The starting design is a 67-residue minibinder set against a Roadblock/LAMTOR2 domain-containing protein from a Candidatus Lokiarchaeota archaeon. All structures and binding outcomes here are computed, and none comes from an experiment.

Target sequence: MDSIQIEKLSKELIKLETVLGIIGIVLVNRNGLTITSRVPRTINEKKMGALAATMFEAMETAIEELNEDIINITVEYDEYQLVVMGATNQVILVTLIEYNIDLGITLIEVEETLNIIQDLIRDDKNVD

Starting design: QKKKKKIRRFEVDVKSDDFIKYLKPSPKALAKISDEDDEDEYVQIIIDFLSKGKVYVNVADDDDDDQ

The binder's second strand, from K54 to D61, pairs through backbone hydrogen bonds with the target's edge from D69 to E76. Its two helices cover a largely nonpolar helical face. Binder F19 and Y22, in the first helix, lie against target A58, M59, T61 and A62, while I46, F49 and L50, in the second, cover target L51, T54 and M55. The far end of the first helix reaches the target loop around N31.

The first candidate carries P27A and A29R, both in the first helix, and its predicted affinity for the target increases. A29 only grazed the target, whereas R29 forms a salt bridge with target E57 and hydrogen bonds to target N31 and the backbone of R30. A27 hardly reaches the target, but removing proline may steady the helix. Either replacement could be responsible, and both are kept.

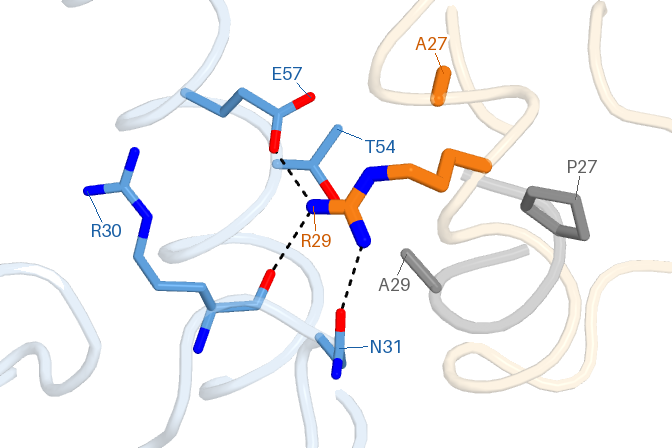
A29R and P27A near target R30, N31, T54 and E57, with the old binder laid onto the new pose, old side chains gray, new ones orange and target residues blue. In every panel, a dashed line is a polar contact in that particular model; the text goes by what most predictions agree on, which may be fewer bonds.

Carrying R29V, L50M and N58M, the binder is predicted to interact far more weakly than the best design so far. No reliable pose emerges, so the new contacts are unknown. Valine cannot reproduce the polar bonds of R29, methionine cannot match the side-chain bond from N58 to target N72, and L50M alters a residue nestled against target M55 and V75. Any of these may matter.

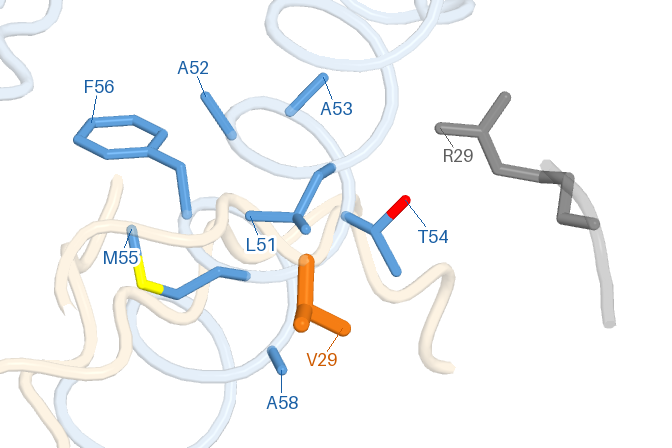
R29V, with the variant laid onto the earlier design's pose, beside target L51, A53, T54 and M55.

With I33A, late in the first helix, the modelled grip is tighter than before. Isoleucine touched target G32 and L33, and alanine keeps only G32. In the following binder loop, however, D35 now rests against target K46 and E36 forms a salt bridge with target K47. The smaller side chain probably lets this acidic loop settle against the lysines. I33A is carried forward.

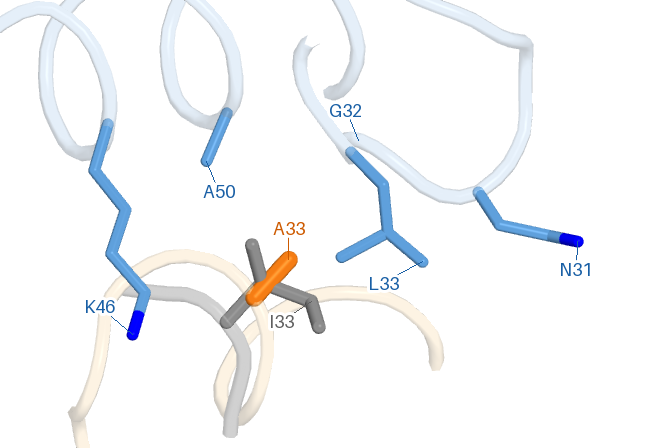
I33A beside target N31, G32, L33, K46 and A50.

If you make D35G in that loop and V59A in the second strand, predicted binding goes down. Glycine gives up the salt bridge from D35 to target K46, and A59 retains target E68 but loses D69. The missing charge pair is a plausible cause, though this candidate cannot separate the two replacements.

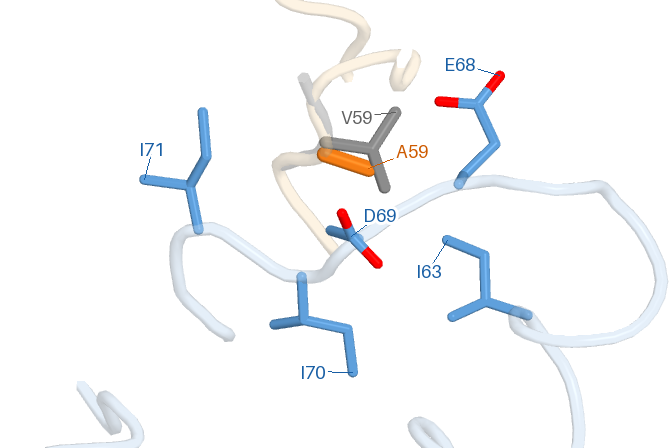
V59A beside target I63, E68, D69, I70 and I71.

The L30I variant, altered in the first helix, is expected to bind less tightly than the best design so far. Isoleucine keeps leucine's contacts with target N31, A53 and T54 and adds A50, but farther back binder Y22 loses its hydrogen bond to target E65. Branching close to the backbone may shift how the helix sits, so an added contact need not be a gain.

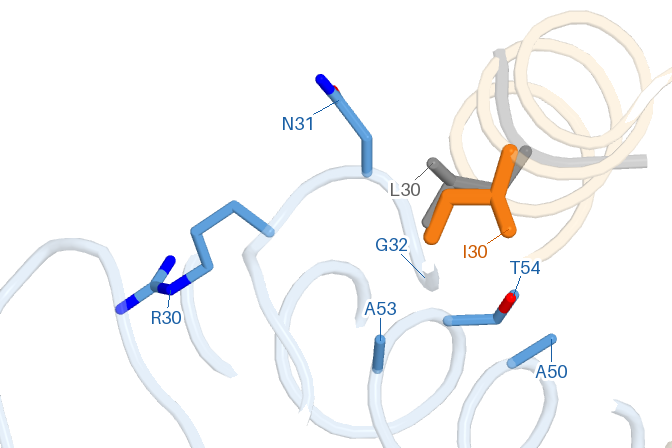
L30I beside target N31, A50, A53 and T54.

With S26P, Y56F and A60I, computed affinity decreases sharply. In the second strand, F56 and I60 preserve the earlier contacts. In the first helix, P26 loses serine's hydrogen bond to target E57, and binder R29 lets go of target R30 and N31. Proline, which cannot donate a helical backbone hydrogen bond, is the likeliest cause.

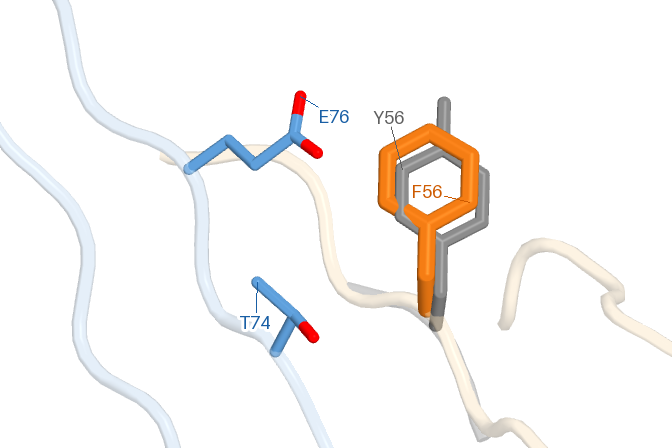
Y56F beside target T74 and E76.

Carrying Y22L, R29M and V59T, the binder forms a weaker predicted interaction than the best design so far. L22 stays on the target helix but lacks the hydroxyl that bonded to target E65. M29 touches target E57 without arginine's charge or hydrogen bonds. T59 gains a hydrogen bond to target E68, which apparently does not offset these losses.

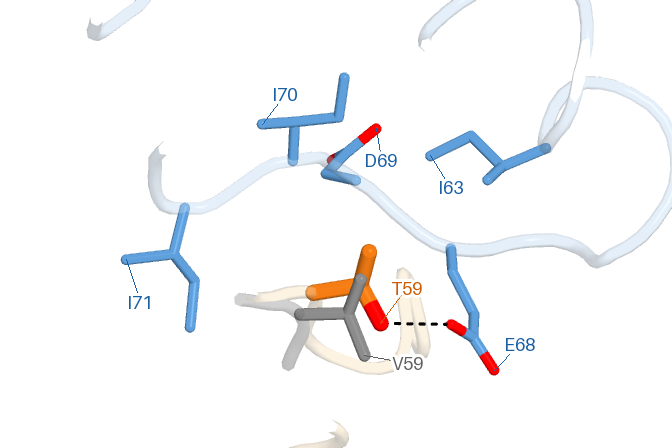
V59T beside target I63, E68, D69, I70 and I71.

With A33I and E36F, the modelled grip is looser than before. The restored isoleucine touches target N31 and L33, while F36 finds no lasting partner in place of the salt bridge to target K47. Binder D35 also draws back from target K46. This fits the idea that a small residue at binder position 33 helps the acidic loop engage.

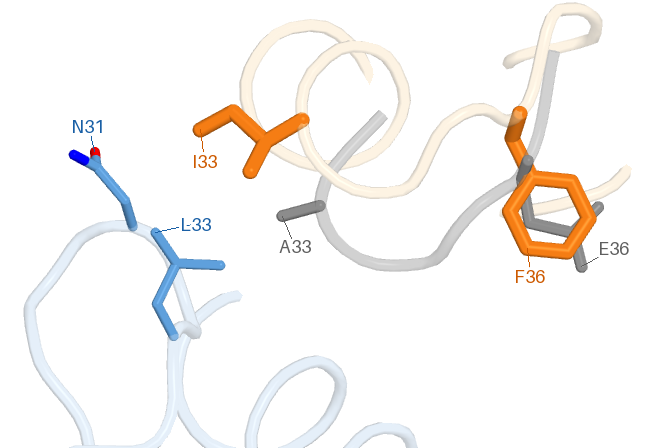
A33I and E36F near target N31 and L33, with the old binder laid onto the new pose.

If you make L23H in the first helix, predicted binding drops steeply. Leucine lay against target A58, whereas histidine turns to T54, and neighboring binder Y22 loses both target A58 and E65. A polar ring seems to fit this nonpolar spot poorly and to unsettle its neighbor.

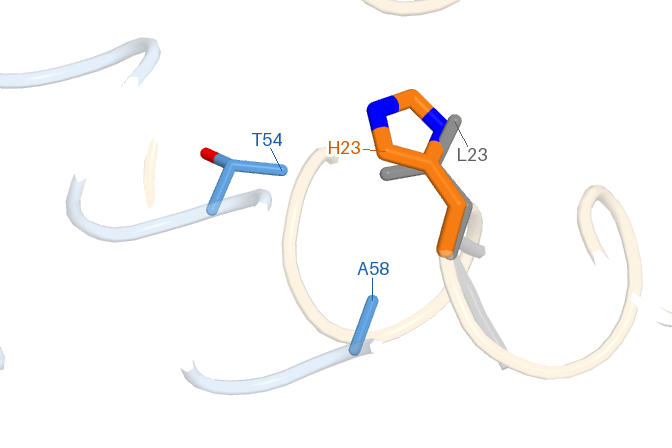
L23H beside target T54 and A58.

The variant with L30F, S34D and Y56Q is expected to bind far less tightly than the best design so far. F30 spreads onto target R30 and G32, and D34 gains a salt bridge to target K46. Q56 keeps the strand pairing but loses tyrosine's side-chain contact with target E76. Binder Y22 and L23 slip from target E65 and A58 respectively, perhaps because the bulky ring displaces their helix.

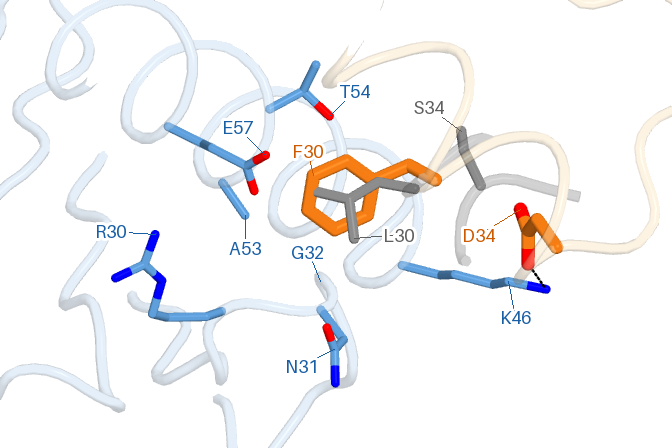
L30F and S34D near target R30, N31, G32, K46, A53 and T54.

With R8F in the first strand and V59A in the second, computed affinity is essentially maintained. F8 lies against target E68 without arginine's salt bridge, and A59 only brushes its surroundings. Neither original side chain appears essential, which points toward D35G as the cause of the earlier decline alongside V59A. The best design so far is unchanged.

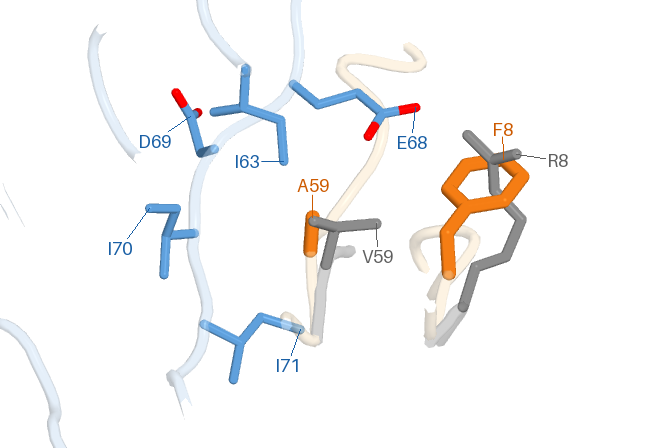
V59A and R8F near target I63, E68, D69, I70 and I71.

Carrying F10Y, V59A and D62K, the binder forms a stronger predicted interaction than the best design so far. In the first strand, F10 had no persistent contact, but Y10 lies against target I63 and L66 and hydrogen-bonds to target E68. A59 touches target I63 and E68 and may leave room for the ring. Just past the second strand, K62 replaces an unengaged aspartate and forms a salt bridge with target D69. A hydroxyl and a positive charge suit this acidic patch, although their separate effects are unknown. All three replacements are kept.

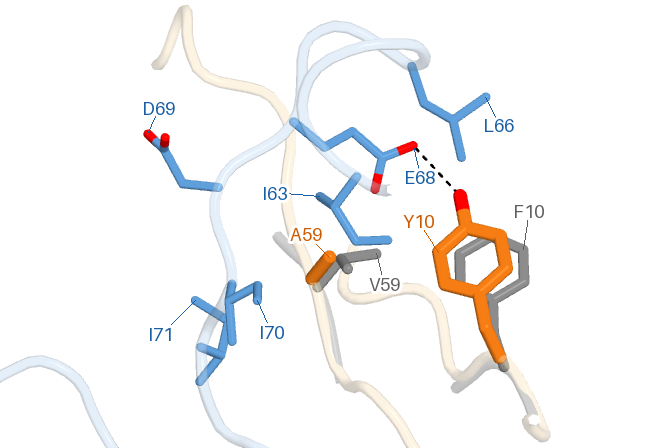
V59A and F10Y near target I63, L66, E68 and D69.

With S26P and V57I, the modelled grip is much looser than before. In the second strand, I57 meets target M59, I63 and I70 just as valine did. P26 leaves target T54 and E57 for N31 and G32, and binder L23 and R29 lose contacts too. Suspicion again falls on the proline.

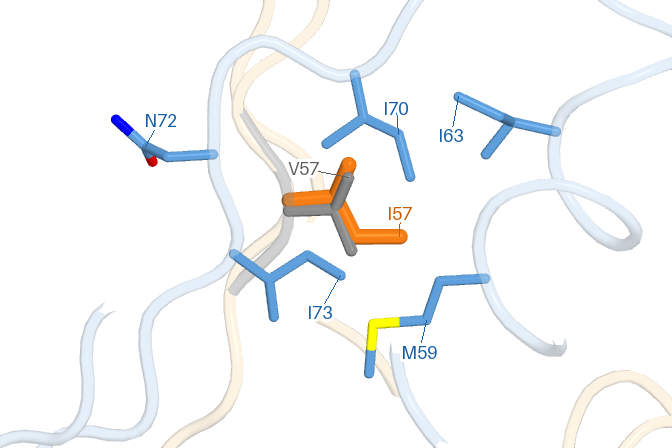
V57I beside target M59, I63, I70, N72 and I73.

If you make L23H, L30F and A33G, predicted binding falls a long way. H23 touches target T54 and A58, F30 trades leucine's partners for target A50, and G33 loses target G32. Binder Y22 again parts from target E65. L23H was very costly alone, so the effect of the other two is uncertain.

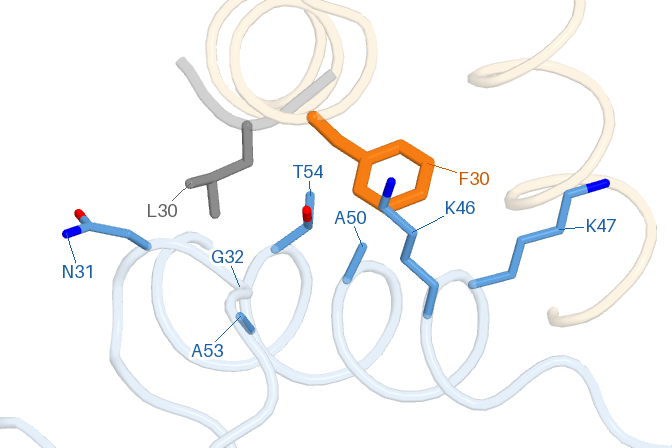
L30F near target N31, G32, A50, A53 and T54.

The variant with R8F, Y22L and S26P is expected to bind much less tightly than the best design so far. F8 gives up the salt bridge to target E68, L22 the hydrogen bond to target E65, and P26 the one to target E57. Since R8F was tolerated earlier, the first-helix replacements probably account for the loss.

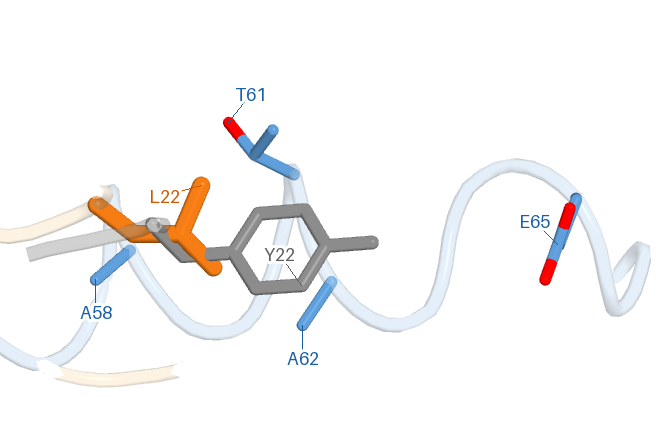
Y22L beside target A58, T61, A62 and E65.

With I7K and A60I, computed affinity is about the same. K7, in a loop, reaches target I71, which I7 was not steadily touching. I60 keeps alanine's backbone bond to target D69 and its contact with I71. That bond needs no particular side chain, which may explain the tolerance. Neither replacement is adopted.

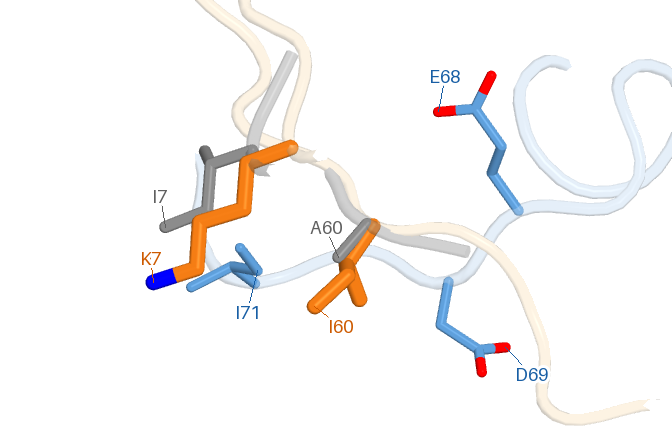
A60I and I7K near target E68, D69 and I71.

Carrying V57I and A60I, the binder forms a predicted interaction that roughly matches the best design so far, and neither replacement is kept. Both isoleucines retain the partners of the smaller residues they replace. The strand seems to accept extra bulk without profiting, which further implicates S26P in the candidates that combined it with these replacements.

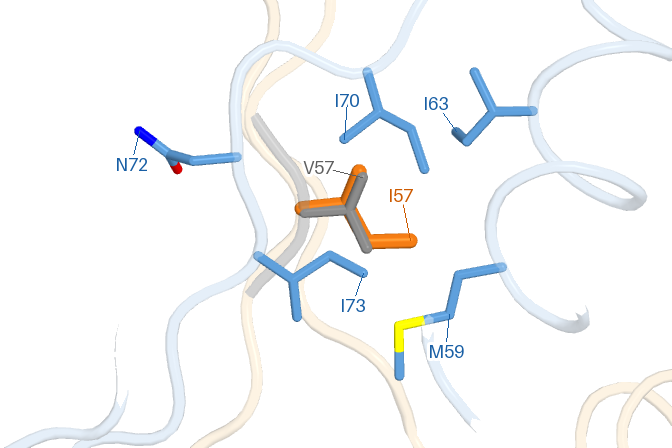
V57I beside target M59, I63, I70, N72 and I73.

With L30I and V57I, the modelled grip is looser than before. I30 again adds target A50, while I57 loses target I63. Binder Y22 and D35 also lose close contact with target E65 and K46 respectively. The result resembles L30I alone, making that replacement the likelier cause.

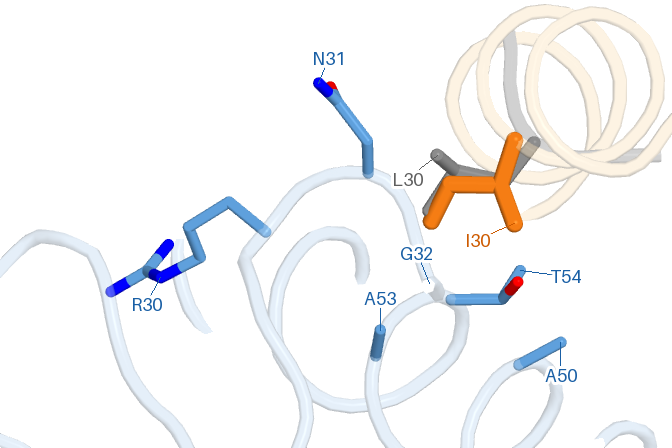
L30I beside target N31, A50, A53 and T54.

If you make R8F and A60I, predicted binding stays about level. F8 remains against target E68 without the salt bridge, and I60 adds a side-chain contact with target D69. Both positions again appear permissive, and the best design so far stands.

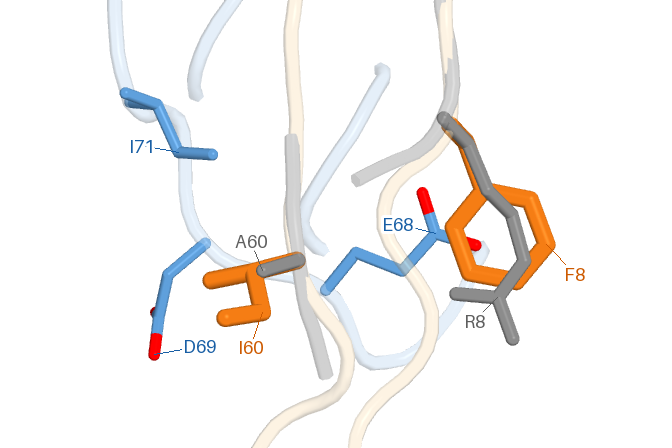
A60I and R8F near target E68, D69 and I71.

The best design overall carries F10Y, P27A, A29R, I33A, V59A and D62K. It has a confidently modelled interface and is predicted to bind far better than the starting design.

Final design: QKKKKKIRRYEVDVKSDDFIKYLKPSAKRLAKASDEDDEDEYVQIIIDFLSKGKVYVNAADKDDDDQ

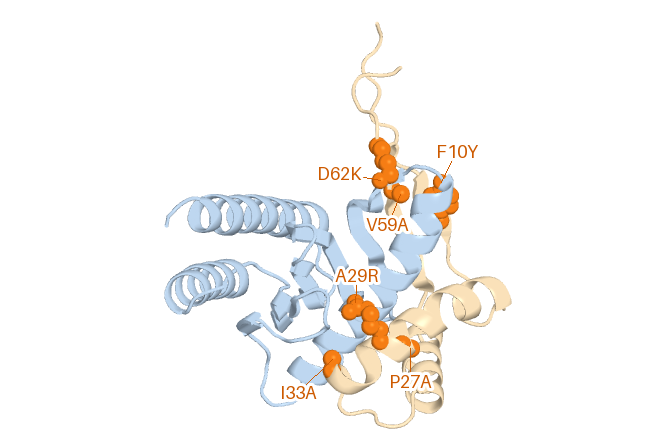
The final complex, with the target pale blue, the binder pale orange and side chains that differ from the start as orange spheres.

The predictions favor a binder that pairs a strand with the target's D69 to E76 edge and covers target L51, M55, M59 and V75 with nonpolar side chains, such as binder F19, I46, F49, L50 and V55. The first helix appears especially sensitive. There they favor tyrosine at binder position 22 to reach target E65, leucine at 23 and 30 to fit the helical face, serine at 26 and arginine at 29 to bond with target E57, and a small alanine at 33.

Around this core, they favor complementary polar groups: binder D35 and E36 facing target K46 and K47, and binder Y10 and K62, with a small A59, facing target E68 and D69. Binder positions 7, 8, 57 and 60 tolerate the replacements tried but show no clear gain. The predictions argue against proline at 26, histidine at 23, isoleucine and probably phenylalanine at 30, bulk at 33, and stripping the charge from 29, 35 or 36, although several of these were seen only in combination.